# Reading a nanobody interface with GsiA, mutation by mutation

The starting design is a nanobody (VHH) modelled with all three binding loops, or CDRs, against GsiA, the glutathione import ATP-binding protein from Pseudomonadota.

Target sequence: MSVLELKDVSISHVQGLEKNTVVHDVNVSIKAGECFGLVGPSGCGKSTLLWVLAGLNPHWSGGIRLLDQPLTPGKVFSGELRRRVQMVFQDPYASLHPKHRLRRALSEPLKLLGYQDIDDRLSEGFKLVGLSENMIDRYPHQLSGGQRQRVAIIRALLLEPKLLLLDEPTSALDMSVQAEILNLLNELKAKRDLTMIMVSHDPEVVDYMCDHAVTMKAGRIDKETFYD

Starting nanobody: QVQLVESGGGMVQPGGSLRLSCAASGFTFETLWESWVRRAPGKGPEWVSTIIVFYIAKSYAESVEGRFTISRDNAKNTLYLQMNSLKPEDTALYYCAKLVADDSGDVKQYWGQGTQVTVSS

Folding the sequences together gives this model.
Amino acid sequence: MSVLELKDVSISHVQGLEKNTVVHDVNVSIKAGECFGLVGPSGCGKSTLLWVLAGLNPHWSGGIRLLDQPLTPGKVFSGELRRRVQMVFQDPYASLHPKHRLRRALSEPLKLLGYQDIDDRLSEGFKLVGLSENMIDRYPHQLSGGQRQRVAIIRALLLEPKLLLLDEPTSALDMSVQAEILNLLNELKAKRDLTMIMVSHDPEVVDYMCDHAVTMKAGRIDKETFYD
Amino acid sequence: QVQLVESGGGMVQPGGSLRLSCAASGFTFETLWESWVRRAPGKGPEWVSTIIVFYIAKSYAESVEGRFTISRDNAKNTLYLQMNSLKPEDTALYYCAKLVADDSGDVKQYWGQGTQVTVSS
Repeated sequence: MSVLELKDVSISHVQGLEKNTVVHDVNVSIKAGECFGLVGPSGCGKSTLLWVLAGLNPHWSGGIRLLDQPLTPGKVFSGELRRRVQMVFQDPYASLHPKHRLRRALSEPLKLLGYQDIDDRLSEGFKLVGLSENMIDRYPHQLSGGQRQRVAIIRALLLEPKLLLLDEPTSALDMSVQAEILNLLNELKAKRDLTMIMVSHDPEVVDYMCDHAVTMKAGRIDKETFYD
Repeated sequence: QVQLVESGGGMVQPGGSLRLSCAASGFTFETLWESWVRRAPGKGPEWVSTIIVFYIAKSYAESVEGRFTISRDNAKNTLYLQMNSLKPEDTALYYCAKLVADDSGDVKQYWGQGTQVTVSS
């Protein structure tokens, strides 16, 4: 069962007044429960693709089906589909405000969406990533880099997504902590029946984590690899 | 009537600081992201920084990373750019941009008229 299908997809990056096509004629199919890798150098179009899949960039053509829904070029999606697709960023401070306690940072999205079981969700989140609940009243700077990334992973899981977008999730961490976070993500994929799309510049990370990957070069798929 | 108005520009010496503001009014749709874009004399537009509202995620052009900070005040519906350690190369007209979407997914992108920043000795 496919979670994502791209047919002849081209994507433009719009900065200010200019529109530049940065992804060209991409064809990809990703199955449920898969970890799919996008490998390539900075600027090759990886993040631009993630923005389309996150409902942030309408400037694409071709065919996209995401979580059994056809998407419309020129539009963004919202509502339930956006909740089903969540992101983990390279820098946990991109999504964890350094001057807010973790409780506030993790609770705020749930409060805005009207959830009533916030404390239970937070408790389960800390359990899933192997952190003590006593940390919930700390600030991000009081945690190690690996602990901060584990908390950023909690934040992405609170809305119970079906698809997790991973934007260089370990590139800011040292080697031993990197391995811990990658193993955690593998465990979560199995426990939560998640599909994952991982963007990385490191082919070894992709080889370790992914069932299926493409290498991108100058906005085009250069190589497709299936691992088994 | 939807409107973006930038302010806070001016002349400053190299190494100085400025804080740009972009006040938004008349918006009734969901904001997806907001950006700063600059245009130097004789050059095309250059992206500076973006904040993605739903994910509360920030990004910067390599040329300004570490020196500029994007932020927003949700209560005032105002976007900010704190610019530190300014260089002559930062001289430009700075625009804010806002992407909003309605319930059916139709998007509109809005631009302010810009505020001038001049860095010279």

Numbering runs sequentially along each chain, not by an antibody scheme, and residues belong to the binder unless marked as the target's.

Trp33 in CDR1 and Ile52 in CDR2 cover a hydrophobic patch formed by target Trp51 and Leu56, with Thr50 also touching that tryptophan. Further along CDR2, Phe54 lies against target Arg82, and Tyr55 sits among target Ala54, Gln86, Met87 and Phe89. Leu32 in CDR1 and Val107 in CDR3 both meet target Val76, while Asp106 forms a salt bridge with target Lys75.

Every structure, gain, loss and tie described here is computed rather than measured. Each candidate is made from the best design so far, called the template, and compared with it.

## Leu32Val and Ile52Leu

Problem: What happens when Leu32Val shortens a CDR1 side chain and Ile52Leu moves a branch point in CDR2?

Solution: The pair is predicted to be beneficial. Val32 only grazes target Gly55, Leu56 and Val76, whereas leucine rested on the last of these. Leu52 keeps target Trp51 and Leu56 and adds Phe89. Elsewhere, Ile56, Ala57 and Leu99 gain contacts with target Leu112, Ser95 and Pro58, respectively. This candidate alone cannot divide the credit, and both mutations enter the template.

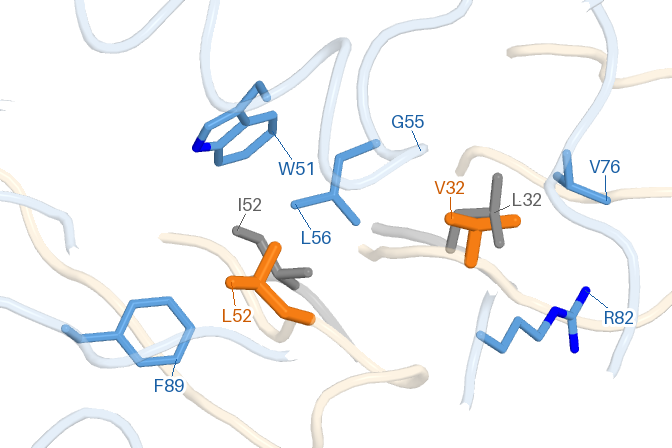
Ile52Leu and Leu32Val, with old side chains in gray, new ones in orange, and target Trp51, Gly55, Leu56, Val76, Arg82 and Phe89 in blue. In every panel, a dashed line is a polar contact in that particular model; the discussion ignores those that don't recur across predictions.

## Lys58Ile

Problem: How does Lys58Ile, which trades a flexible, charged CDR2 side chain for a branched hydrocarbon, fare?

Solution: Predicted affinity decreases, so Lys58 stays. Either residue makes a backbone hydrogen bond with target Ala94, but nearby Ile56 loses its contact with target Leu112. The cost may therefore be indirect, arising from a shift in the loop.

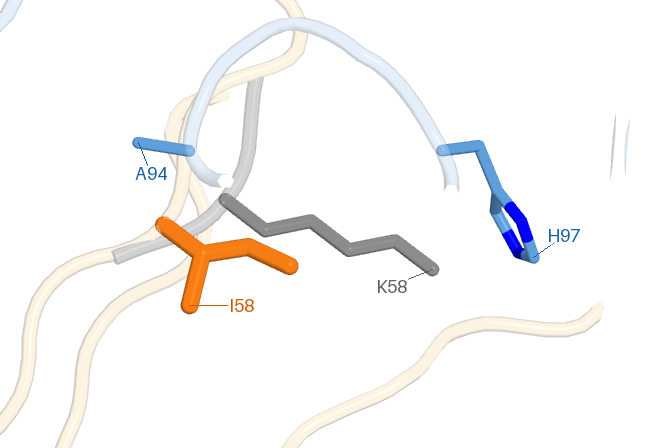
Lys58Ile beside target Ala94 and His97.

## Val32Ser

Problem: What does Val32Ser do by making this CDR1 position smaller and polar?

Solution: It is computed to be strongly unfavorable. The model can no longer place the nanobody reliably, and valine's light contacts with target Gly55, Leu56 and Val76 hardly explain so large an effect. Perhaps a hydroxyl suits these nonpolar surroundings poorly, or valine helps shape the loop.

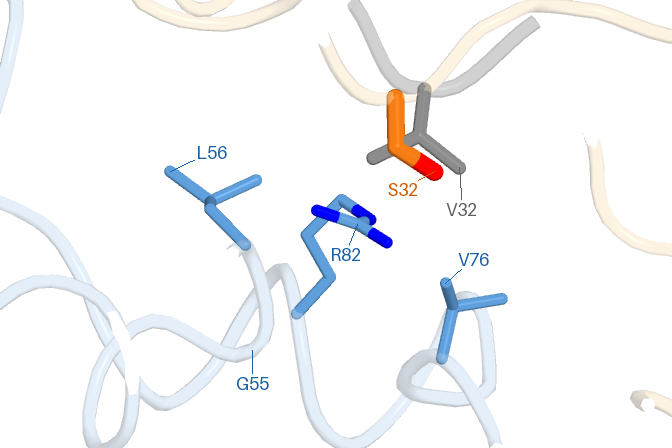
Val32Ser with target Gly55, Leu56, Val76 and Arg82.

## Glu30Arg and Gln109Ala

Problem: Glu30Arg reverses a charge in CDR1, and Gln109Ala removes an amide in CDR3. What is their joint effect?

Solution: By the model, this candidate is far less likely to bind, and no dependable complex emerges. In the template, Glu30 forms a salt bridge with target Arg82, while Gln109 hydrogen-bonds to target His59 and the backbone of target Val14. Arginine would be expected to repel the former partner, and alanine's side chain cannot hydrogen-bond. Either mutation could be responsible, and neither is kept.

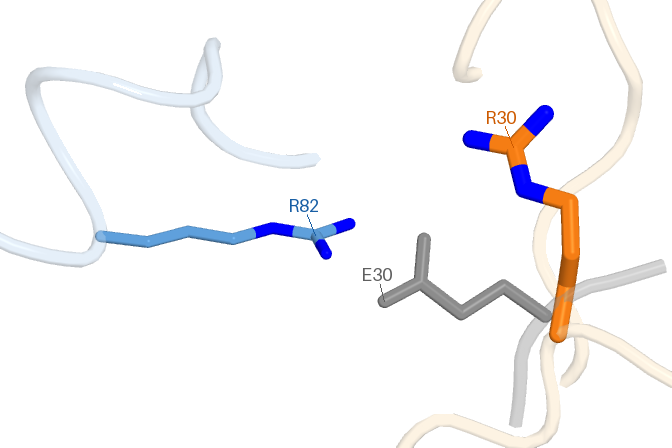
Glu30Arg near target Arg82, with the candidate laid onto the template's pose.

## Tyr55Ser and Ala57Gln

Problem: How does CDR2 respond when Tyr55Ser shrinks one side chain and Ala57Gln lengthens another?

Solution: Predicted affinity decreases sharply, leaving the binding geometry uncertain. The template's Tyr55 nestles against target Ala54, Leu56, Gln86 and Met87, with its hydroxyl bonded to the backbone of that alanine. Serine lacks both the ring and the reach. Glutamine might also crowd target Phe89 and Ser95, where Ala57 fits, but the effects cannot be separated here.

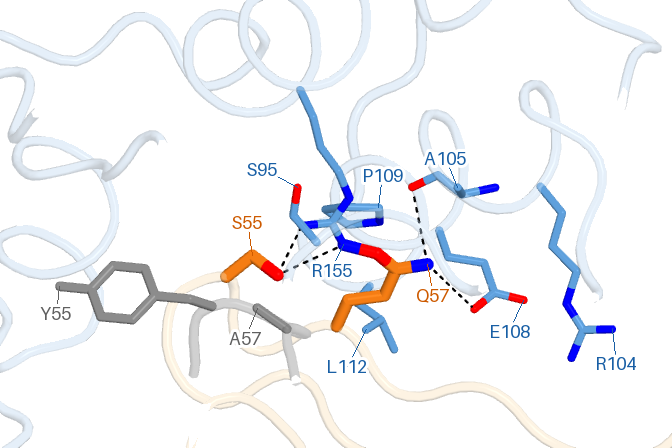
Tyr55Ser and Ala57Gln, with target residues including Ser95, Glu108, Pro109, Leu112 and Arg155.

## Tyr55Ile

Problem: What follows from Tyr55Ile alone, which puts an aliphatic side chain in place of the ring?

Solution: The mutation is predicted to be highly deleterious, with no convincing bound arrangement. Isoleucine offers neither tyrosine's flat face nor its hydrogen bond to target Ala54. Hydrophobicity alone seems insufficient, and Tyr55 remains.

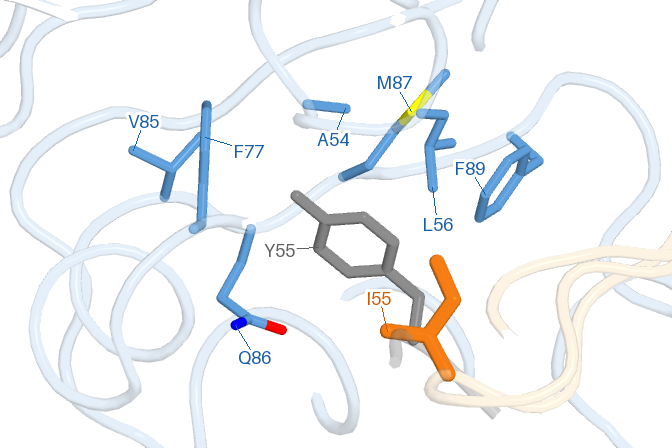
Tyr55Ile amid target Ala54, Leu56, Phe77, Val85, Gln86, Met87 and Phe89.

## Phe54Asp and Gln109Tyr

Problem: Phe54Asp swaps a CDR2 ring for an acid, while Gln109Tyr adds a ring to CDR3. Where does that leave the candidate?

Solution: It is much less likely to bind, by the model, which finds no trustworthy placement. Aspartate might seem a natural partner for target Arg82, but Phe54 lies against that residue, and arginine also pairs well with aromatic rings. Tyrosine may meanwhile disrupt the hydrogen bonds of Gln109, so the cause remains unresolved.

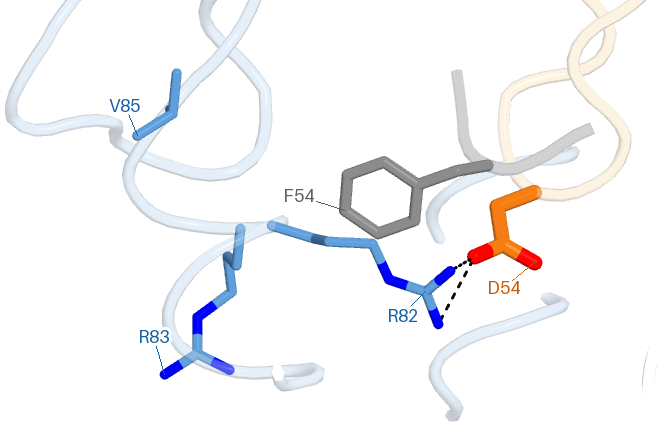
Phe54Asp with target Arg82, Arg83 and Val85.

## Trp33Tyr and Leu99Phe

Problem: What comes of a smaller aromatic in CDR1, Trp33Tyr, together with a bulkier residue in CDR3, Leu99Phe?

Solution: The combination is computed to be very unfavorable, and its contacts cannot be assigned with confidence. Trp33 rests on target Leu56 and hydrogen-bonds to its backbone, a geometry tyrosine may not reproduce. Phenylalanine could also fit poorly where Leu99 meets target Pro58. The template is unchanged.

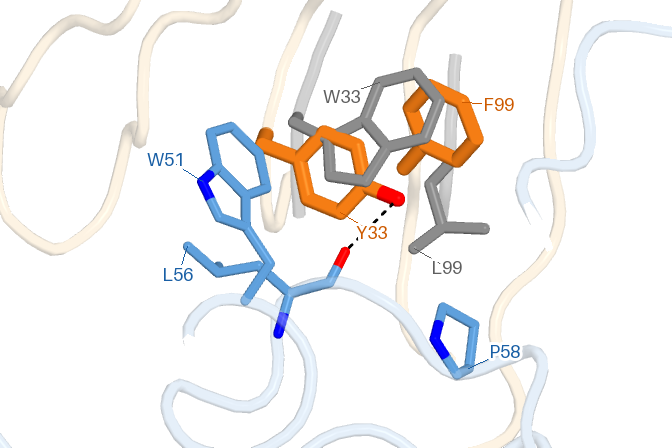
Trp33Tyr and Leu99Phe near target Trp51, Leu56 and Pro58.

## Thr50Ala

Problem: What is the effect of Thr50Ala, which removes a hydroxyl and a methyl group from CDR2?

Solution: Predicted affinity increases, and Ala50 joins the template. Threonine touched target Trp51, whereas alanine has no consistent partner. Val32 gains packing with target Leu56 and Trp111 with target Val14, while Tyr55, Ala57 and Asp106 lose packing with target Gln86, Ser95 and Lys75, respectively. These mixed changes do not clearly explain the gain, though a smaller residue may let its neighbors settle better.

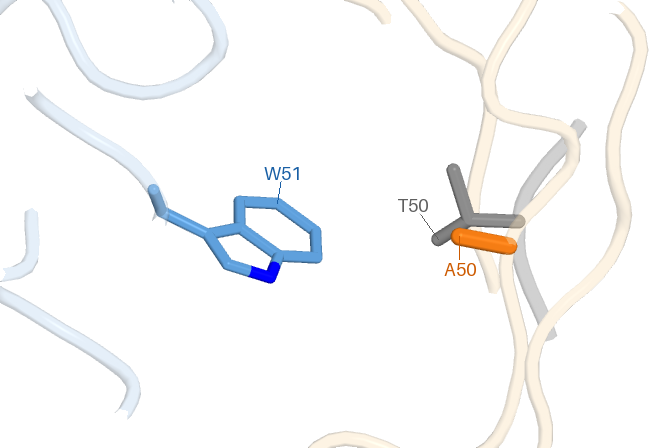
Thr50Ala beside target Trp51.

## Phe54Gly

Problem: How does the new template take Phe54Gly, which removes a side chain and frees the backbone?

Solution: The change is predicted to be severely deleterious, and the nanobody's position becomes uncertain. Phe54 now spans target Val76 and Arg82, which glycine cannot do. This single mutation points to the value of the ring, although added loop flexibility may contribute.

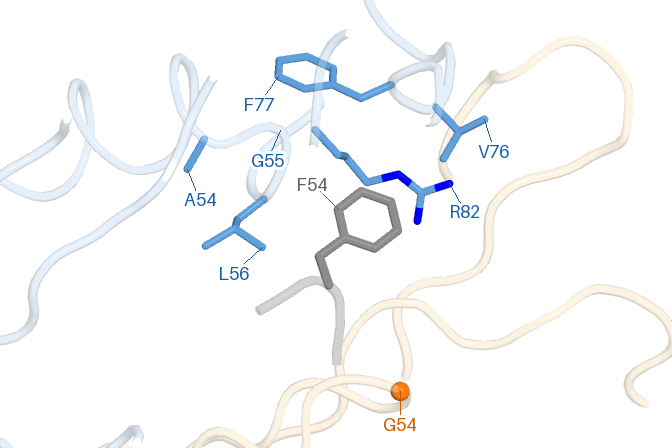
Phe54Gly laid onto the template's pose, with target Ala54, Gly55, Leu56, Val76, Phe77 and Arg82.

## Phe54Ser and Ser104Arg

Problem: What if Phe54Ser introduces a small polar residue while Ser104Arg adds a positive charge to CDR3?

Solution: Predicted affinity falls steeply, with no reliable complex to inspect. Losing the ring's packing would fit the other candidates at position 54. However, Ser104 brushes target Lys75, where arginine could be repelled, so both mutations are suspects.

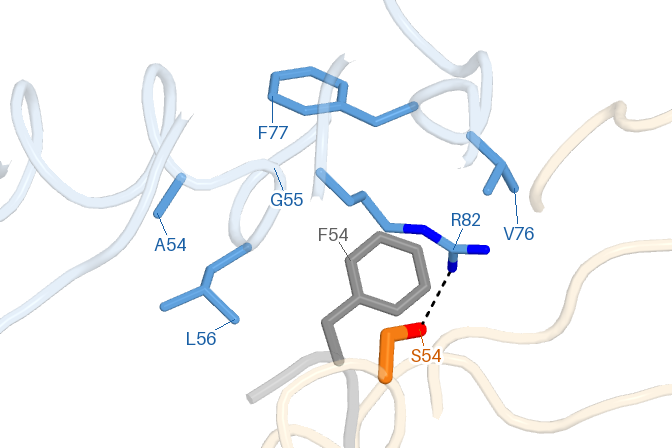
Phe54Ser among target Ala54, Gly55, Leu56, Val76, Phe77 and Arg82.

## Ile56Thr

Problem: Ile56Thr keeps a branched side chain in CDR2 but makes it shorter and polar. Which way does the prediction go?

Solution: The mutation is computed to be strongly unfavorable, and no clear binding mode remains. Ile56 leans on target Leu112 while its backbone hydrogen-bonds to target Arg155. Threonine could in principle keep that bond, so reduced hydrophobic contact is the likelier cause.

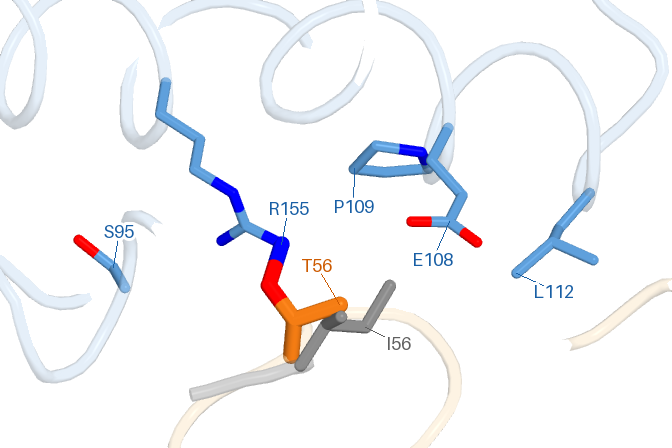
Ile56Thr with target Ser95, Glu108, Pro109, Leu112 and Arg155.

## Trp33Tyr and Ile56Gly

Problem: How does Trp33Tyr fare when paired with Ile56Gly?

Solution: The model rates this candidate far less likely to bind and cannot settle on its orientation. Tyrosine offers less surface than Trp33 to target Trp51 and Leu56, and glycine has no side chain to reach target Leu112. Given the Ile56Thr result, Ile56Gly might suffice to explain the loss, leaving the separate effect of Trp33Tyr unknown.

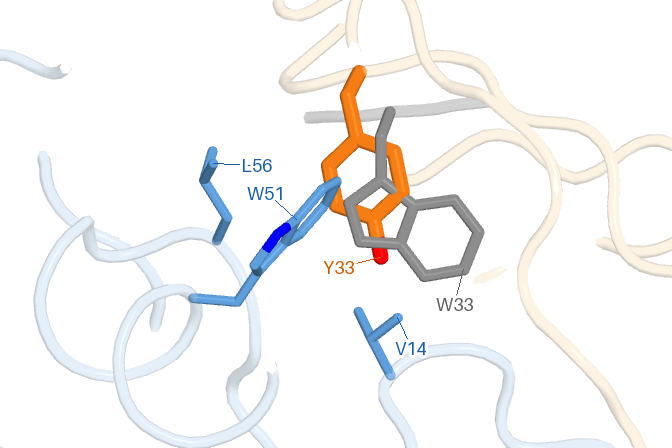
Trp33Tyr near target Val14, Trp51 and Leu56.

## Leu52Ile

Problem: What happens when Leu52Ile restores the starting residue in CDR2?

Solution: It is predicted to be about neutral, and the template keeps Leu52. Both isomers reach target Trp51, Leu56 and Phe89 in this background, and Tyr55 regains target Gln86 without evident benefit. The patch appears to accept either branching pattern.

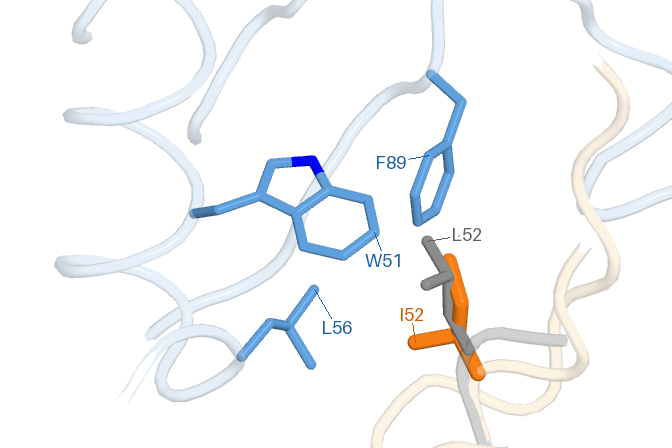
Leu52Ile against target Trp51, Leu56 and Phe89.

## Val32Leu

Problem: What happens when Val32Leu restores the starting residue in CDR1?

Solution: The reversal is computed to be unfavorable, so Val32 stays. Leucine contacts target Val76 instead of Leu56, and Phe54 loses its own contact with target Val76, although Val107 gains target Lys75. The longer side chain may compete with Phe54 for space. Alongside the neutral Leu52Ile, this suggests that Leu32Val supplied the first candidate's gain.

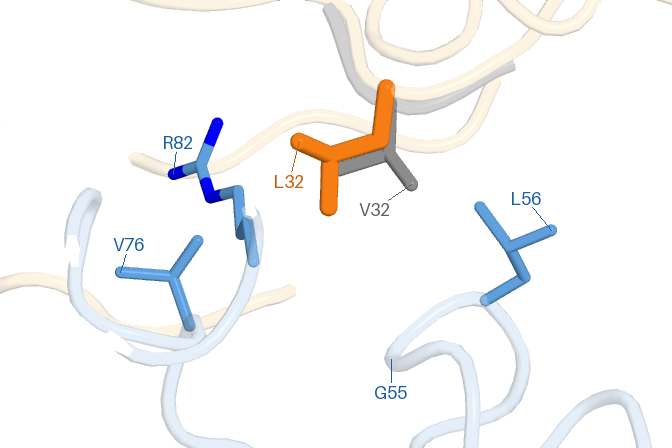
Val32Leu with target Gly55, Leu56, Val76 and Arg82.

## Tyr55Val

Problem: What does a compact hydrophobic residue, introduced by Tyr55Val, do in CDR2?

Solution: Predicted affinity decreases greatly, and the complex is poorly defined. Valine probably cannot span target Ala54, Leu56 and Met87 as tyrosine does, and it has no hydroxyl for the hydrogen bond. Serine, isoleucine and valine all lack the combination of a ring and a polar tip that this site seems to prefer.

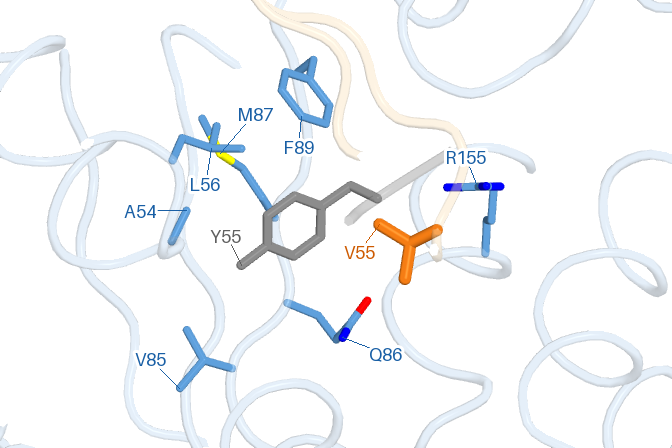
Tyr55Val amid target Ala54, Leu56, Val85, Gln86, Met87, Phe89 and Arg155.

## What GsiA wants from a binder

The best design carries Leu32Val, Thr50Ala and Ile52Leu. By the model it is far more likely to bind than the start, although its predicted interface is only moderately confident.

Final nanobody: QVQLVESGGGMVQPGGSLRLSCAASGFTFETVWESWVRRAPGKGPEWVSAILVFYIAKSYAESVEGRFTISRDNAKNTLYLQMNSLKPEDTALYYCAKLVADDSGDVKQYWGQGTQVTVSS

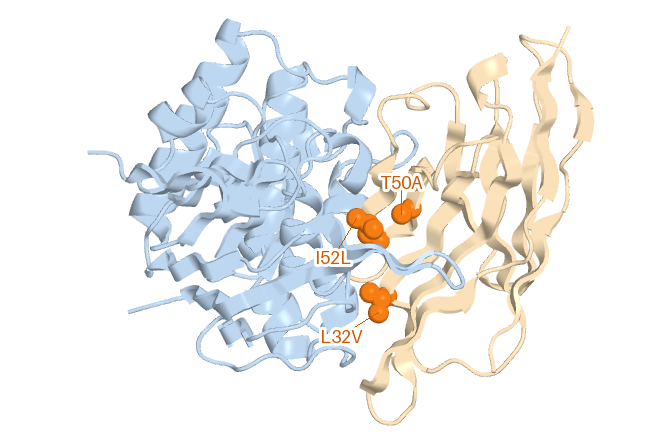
The whole final complex, with the target in pale blue, the binder in pale orange and side chains that differ from the start as orange spheres.

The predictions favor an aromatic and hydrophobic CDR2: Phe54 across target Val76 and Arg82, Tyr55 packed and hydrogen-bonded at target Ala54, and Ile56 against target Leu112. Leucine or isoleucine serves at position 52. More bulk is not always preferred, since compact, nonpolar valine outranks both leucine and serine at position 32, and alanine outranks threonine at 50.

Around this core, the modelled interface places Trp33 on target Trp51 and Leu56, Leu99 on target Pro58, Glu30 opposite target Arg82, and Gln109 at target Val14 and His59. These binder residues are sensible to retain, though they were changed only in pairs. The CDR3 backbone bonds to target Gly74 and Val76, and the salt bridge from Asp106 to target Lys75, were not directly tested.

Above all, the predictions argue against removing the rings at positions 54 and 55 or placing small polar residues at 32 and 56, and less strongly against replacing Lys58 with isoleucine.